Student: The design is a 70-residue minibinder against a GTP-binding protein from Limnobacter.

Target, possibly a single domain: MATRLILIHHTNMILRAAHLKQCLEQQLHQSQKITVFASGEVFSIVEPDLQAQLLKDEQHYRGLGVHWLRMAPGCACCSSRLVIQTHLGRTLRLNPPDVLILEVDSGGHVDTLMQWLSTDQWQHWFSSIEVFTPKQA

Starting binder: SPMTPEEQAEDNRRAAAIYDEILEVFLKNAELFSPAQVAELADIIDSGPNADQLERMLEAMRANVARKLQ

Co-folded model of the target and the binder:
């Protein structure tokens, strides 16, 4: 069974964290195996209460059975690609989830990610690839 | 002939362990890889390598690090 890939993209990391949480809540209703590739950007937060709250939210979802993988921060487009592709290759071969949620950090370019994800060697792993559209309040 | 399901599963397990080592080597030594080298490494991963190919990639990465640290 192929994996549904969902990209969480926003340049503001607080809003991105809220979008990730909303996406997770939608997917948890479906009794699915979920993996999150989370940005390492959380460790760059200088406000300790905010950082602690975001990491506490992560622990909450880990307790609900979400497999959480924290990726290194992107520093250049090529470096981010290698790290993301390596995590994907490992996960899809060993322990493919029903849903994989990929958090694109503030410096990431979702159009560049979609470009190489659209190639045949990556597309065959996924039943769909989409960018999450948060619900308006 | 194509791999059996059991052979494919073993290749996948071995590959996953090698992916972990590749990540460790790269993340600890990222400054020792030029942008061109990073692009080459990404292209190898992009090709859908088997465990043998990943092991050769890891060996090349370790050799590069060793040369740069000498």

How does the binder sit?

Tutor: Two of its helices lie against the target helix running through R81 to L94. From binder helix 1, Y19 rests on target T86, G89 and R90, while L23 and F26 cover the area around target V83. From helix 2, V38, L41 and A42 surround target L82, and D43 and D46 form salt bridges with target R81. All structures and binding outcomes here are computed, not measured.

Student: Binder E59, in helix 3, has no lasting target contact. Any binding benefit from E59A?

Tutor: No predicted benefit, no harm. Alanine makes no lasting contact either, which probably explains it. The starting design remains the current lead.

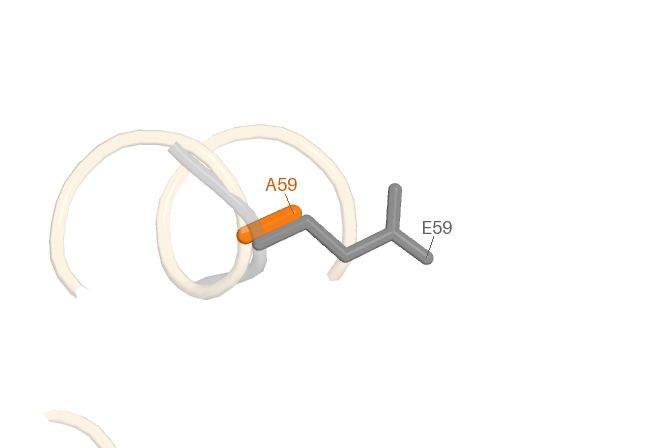
E59A has no target residue near enough to draw; close-ups show old side chains in gray, new ones in orange and target residues in blue. The close-ups each come from a single predicted structure, whose polar contacts are dashed; the text counts only contacts that most of the models share.

Student: A16, in helix 1, touches target L94. What's the verdict on A16R?

Tutor: Unfavorable: weaker predicted binding. Arginine touches target L94 and R90, and may suffer from sharing R90's positive charge. Binder Y19 gains a hydrogen bond to target R93, but binder D46 loses its backbone bond to target Q121.

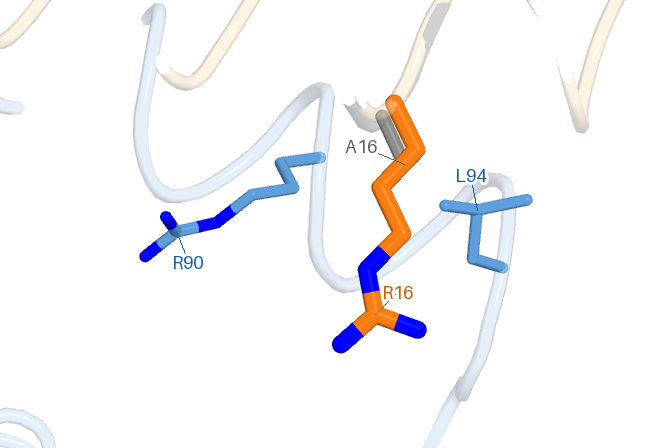
A16R with target R90 and L94.

Student: Y19 lies across target T86, G89 and R90. Is the Y19K mutant worse than the current lead?

Tutor: Yes, it is predicted to be far worse, with no reliable bound arrangement. Glycine has no side chain, so target G89 probably leaves a hollow that a broad ring covers better than a flexible, charged lysine.

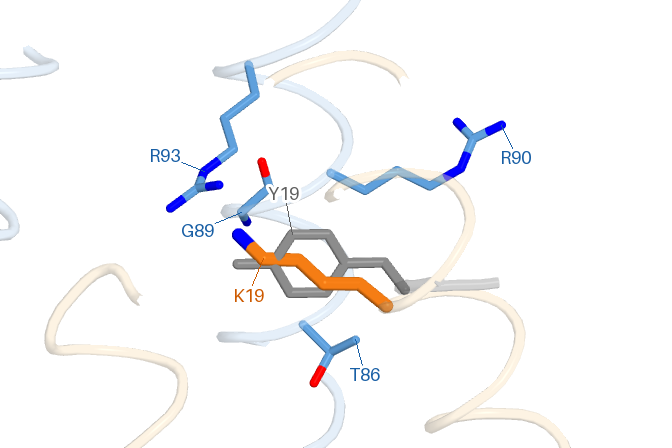
Y19K overlaid on the lead's pose, with target T86, G89, R90 and R93.

Student: The backbone of binder loop residue P49 hydrogen-bonds to target R93. Any benefit from P49R?

Tutor: None. It's a predicted liability. That bond survives, but helix 2 contacts shift: V38 and A42 leave target L82 as I45 meets it. Losing proline's rigidity may be the cost.

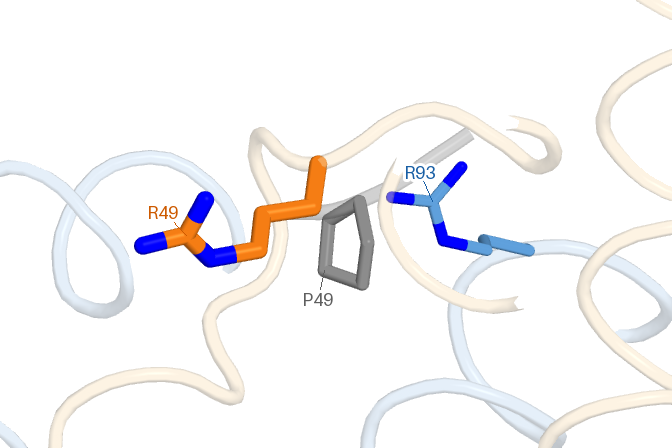
P49R with target R93.

Student: And the verdict on P49A, a smaller substitution at that same R93 contact?

Tutor: Unfavorable: modelled binding weakens. The backbone bond again persists, so contacts don't explain the loss. Since both replacements hurt, proline may be holding the loop in shape.

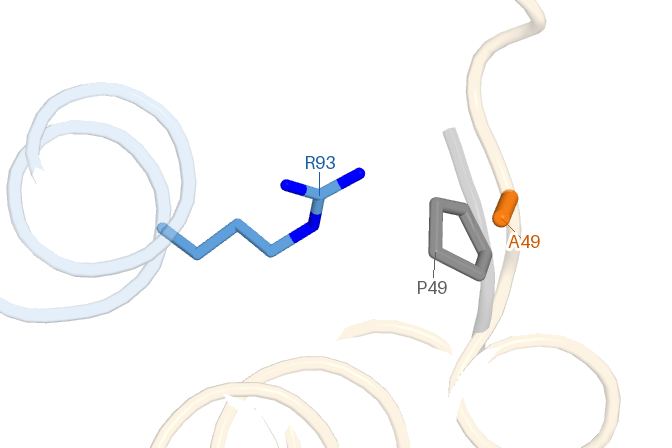
P49A with target R93.

Student: Y19S/A42Y/P49D changes that tyrosine, that proline and A42, which sits against target R81 and L82. Is this mutant worse than the current lead?

Tutor: Yes, far worse in the prediction, and its placement is uncertain. It alters two positions already seen to be sensitive, but no single substitution can be blamed.

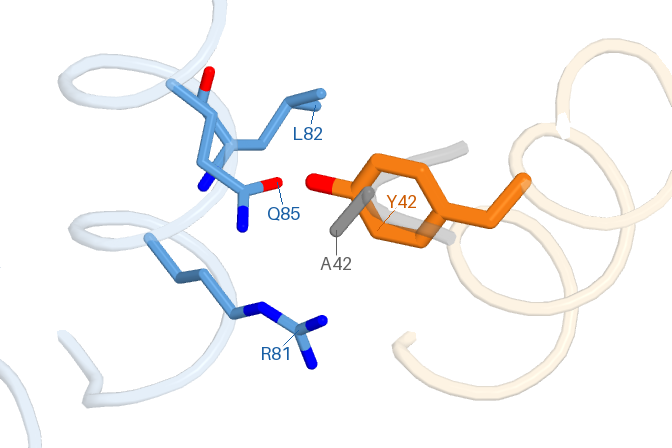
A42Y from the triple mutant, overlaid on the lead's pose with target R81, L82 and Q85.

Student: D46, in helix 2, pairs with target R81 and hydrogen-bonds to Q85, Q121 and W122. Any benefit from D46E?

Tutor: Yes, a predicted benefit. Glutamate keeps the salt bridge and a backbone bond to target Q121. It trades the side-chain hydrogen bonds for one to target T119 and lies against Q121 and W122, so its extra reach may help. D46E is carried forward in the current lead.

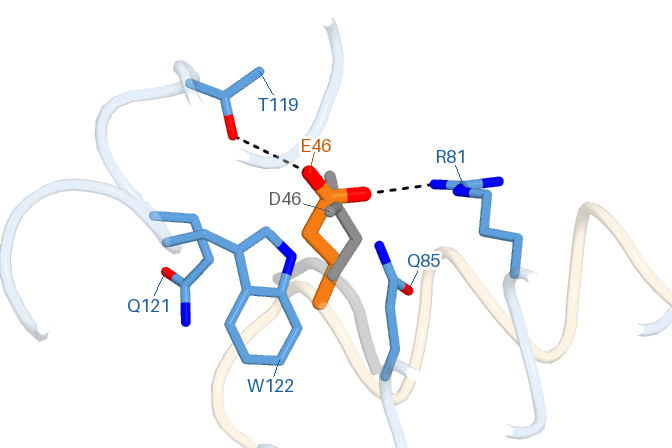
D46E with target R81, Q85, T119, Q121 and W122.

Student: L41, also in helix 2, presses on target L82. What's the verdict on L41V?

Tutor: Unfavorable: much weaker predicted binding. Valine still touches L82, and binder V38 regains a contact with target C78, but binder E46 no longer rests on target Q121 and W122. Shorter and less suited to helices, valine may change how helix 2 sits.

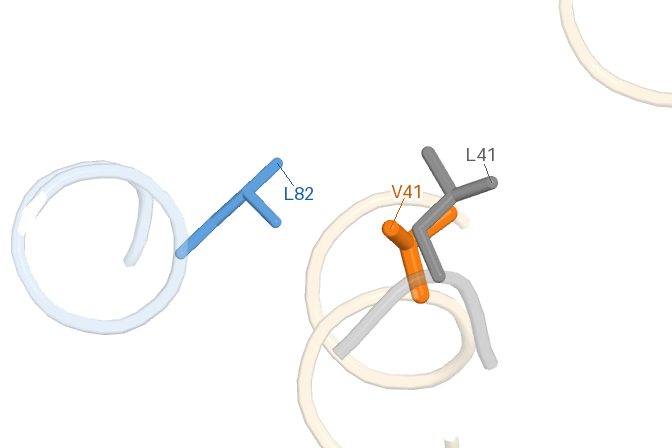
L41V with target L82.

Student: In helix 2, P35 has no stable contact, L41 meets target L82, and I45 meets target Q85. Is P35F/L41K/I45W worse than the current lead?

Tutor: Yes, computed binding is far worse, with no dependable pose. Charge beside target L82 or bulk at binder position 45 could be responsible, but the effects can't be separated.

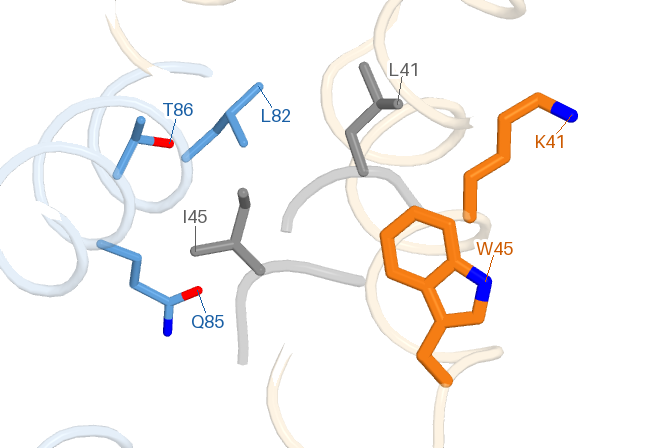
I45W and L41K overlaid on the lead's pose, with target L82, Q85 and T86.

Student: A30, in helix 1, has no consistent contact with the target. Does A30R bring any benefit?

Tutor: Yes, binding is predicted to improve. Arginine just grazes target P73, G74 and C75. Its length may extend the interface, though such light contact is a thin explanation. The current lead now carries A30R/D46E.

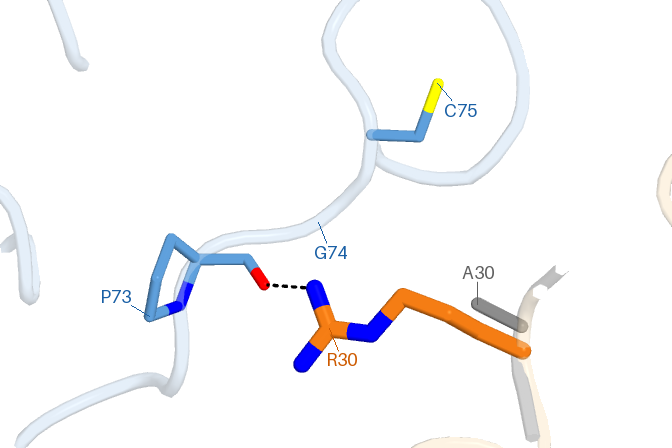
A30R with target P73, G74 and C75.

Student: In this lead, Y19 covers target T86, G89 and R90, and also touches and hydrogen-bonds to R93. What's the verdict on Y19K here?

Tutor: Unfavorable: far weaker predicted binding, again without a trustworthy pose. Gains elsewhere apparently can't make up for the ring.

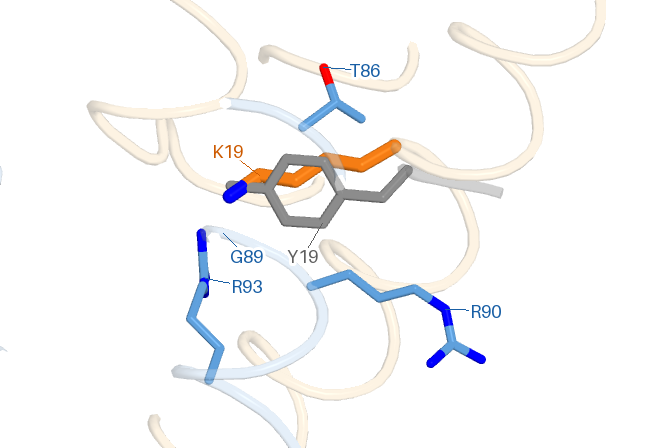
Y19K overlaid on the updated lead's pose, with target T86, G89, R90 and R93.

Student: A39, in helix 2, hydrogen-bonds through its backbone to target R81. Is A39M worse than the current lead?

Tutor: Yes, it is predicted to be much worse. Methionine only brushes R81, the backbone bond disappears, and binder E46 loses contact with target W122. The longer side chain may displace R81.

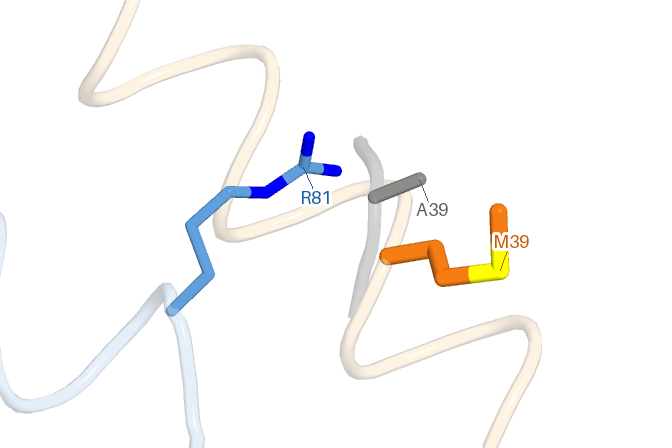
A39M with target R81.

Student: Binder I45 leans on target Q85. Any benefit from I45K?

Tutor: None. It's a large predicted liability. Lysine finds no stable partner. Despite new contacts elsewhere, binder E46 loses its hold on target R81 and W122, and binder Y19 its hydrogen bond to target R93. A nonpolar side chain here probably helps seat helix 2.

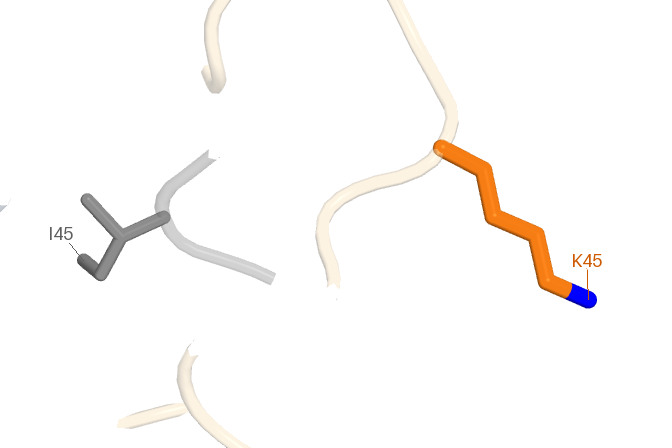
I45K with the old binder overlaid on the new pose, and no target residue near enough to draw.

Student: F26, in helix 1, sits on target S79, L82 and V83. What's the verdict on F26D?

Tutor: Unfavorable: modelled binding drops sharply. Aspartate hardly reaches L82 and V83, probably leaving this greasy patch poorly covered and next to a charge.

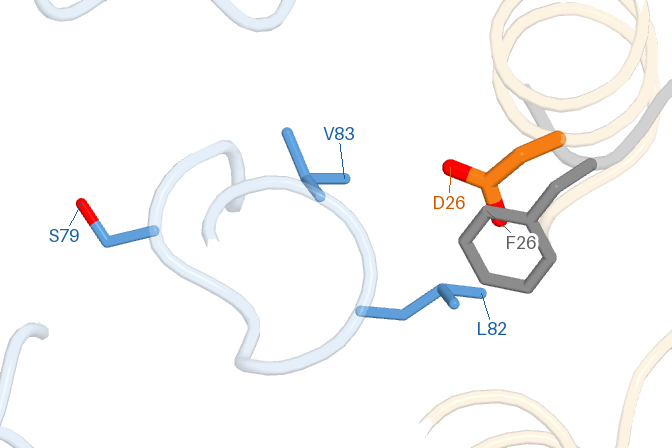
F26D with target S79, L82 and V83.

Student: Back at A39, with its backbone bond to target R81, is A39P worse than the current lead?

Tutor: No, it is predicted to be about equivalent, so the lead keeps alanine. Proline preserves the bond that methionine loses, suggesting that a compact residue is what fits here.

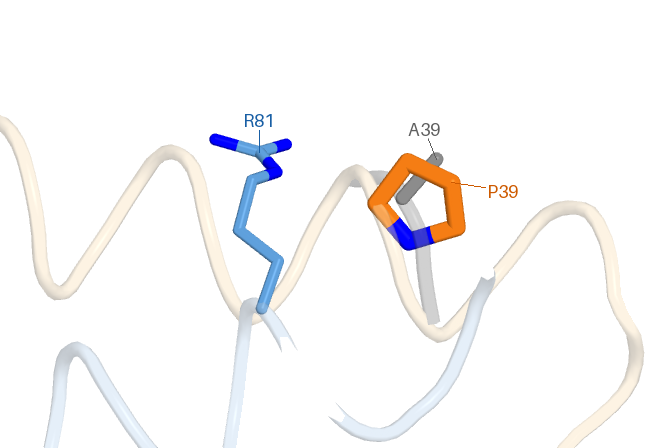
A39P with target R81.

Student: L23, in helix 1, nestles among target V83, T86 and H87. Any benefit from L23F?

Tutor: None. The predicted loss is large, and the binder can't be placed with confidence. Phenylalanine is also hydrophobic, so the likely problem is fitting its larger, rigid ring.

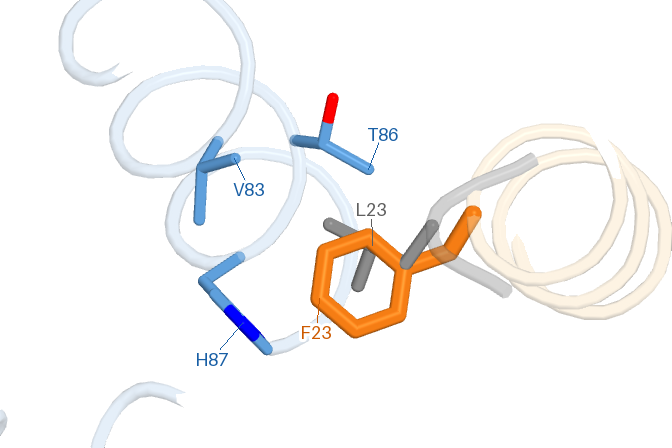
L23F overlaid on the lead's pose, with target V83, T86 and H87.

Student: Binder F26 covers target S79, L82 and V83, and its neighbor L27 touches target A72. Binder E46 pairs with target R81 and rests on Q121 and W122. What's the verdict on F26Y/L27H/E46D?

Tutor: Favorable: stronger predicted binding, making this the current lead. Y26 keeps a ring on target L82 and V83. H27 hydrogen-bonds to the backbone of target M71 and touches A72, P73 and V83. D46 gives up the salt bridge but restores hydrogen bonds to target Q85, Q121 and W122. The added loop contacts may help, but no substitution can take the credit alone, and glutamate was the better choice at 46 in the starting design.

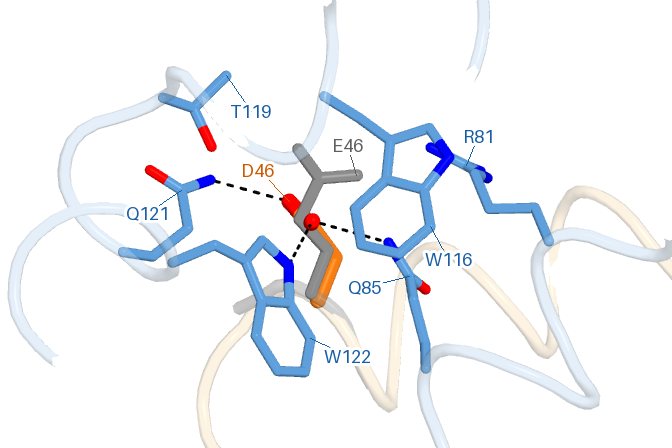
E46D from the triple mutant, with target R81, Q85, W116, T119, Q121 and W122.

Student: A42, in helix 2, is tucked against target R81 and L82. Is A42K worse than the current lead?

Tutor: Yes, it is expected to bind more weakly. Lysine touches target L82 and Q85, with a backbone bond to Q85, but brings positive charge near R81. Binder D43 loses its salt bridge to R81. Repulsion probably outweighs the gains, which include a hydrogen bond from binder D46 to target W116.

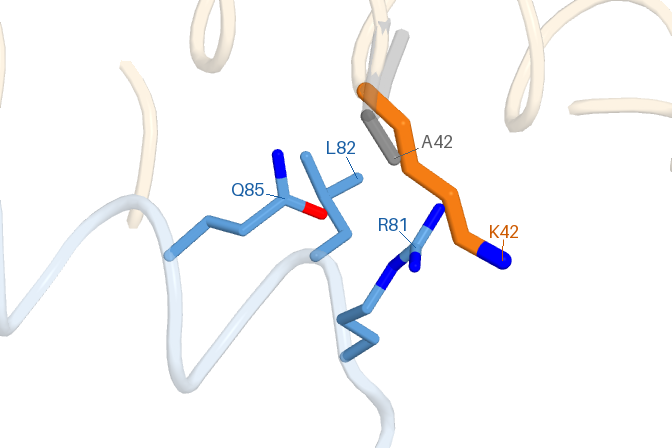
A42K with target R81, L82 and Q85.

Student: Which design is best overall?

Tutor: The one carrying F26Y/L27H/A30R, with position 46 back at aspartate: SPMTPEEQAEDNRRAAAIYDEILEVYHKNRELFSPAQVAELADIIDSGPNADQLERMLEAMRANVARKLQ

It is predicted to bind far better than the start. Its interface is confidently modelled, with binder R30 now hydrogen-bonding to the backbone of target C77.

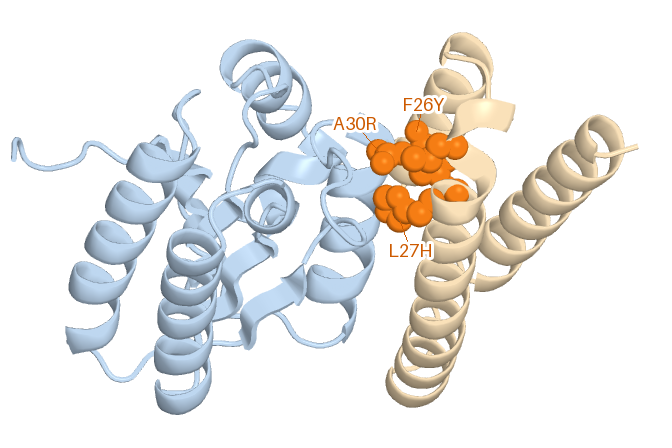
The final complex, with the target pale blue, the binder pale orange and side chains that differ from the start as orange spheres.

Student: So what does this target want from a binder?

Tutor: The predictions favor a closely fitted, largely nonpolar core: tyrosine at binder position 19 over target G89, leucines at 23 and 41, an aromatic ring at 26 over target L82 and V83, and isoleucine at 45. They also favor compact residues at 39 and 42, and proline at 49.

Around that core, the best design pairs binder D11, D20 and D43 with target R93, R90 and R81, respectively, though those binder positions are never varied. An acidic residue at 46 engages target Q121 and W122, and its best length may depend on the rest of the design. Arginine at 30 reaches the target loop from M71 to C77, as does histidine at 27, whose support comes only from a combined mutant.

The predictions argue against charge in the core, positive side chains at 16 and 42 beside the target's arginines, and even hydrophobic swaps that enlarge 23 or 39 or shorten 41.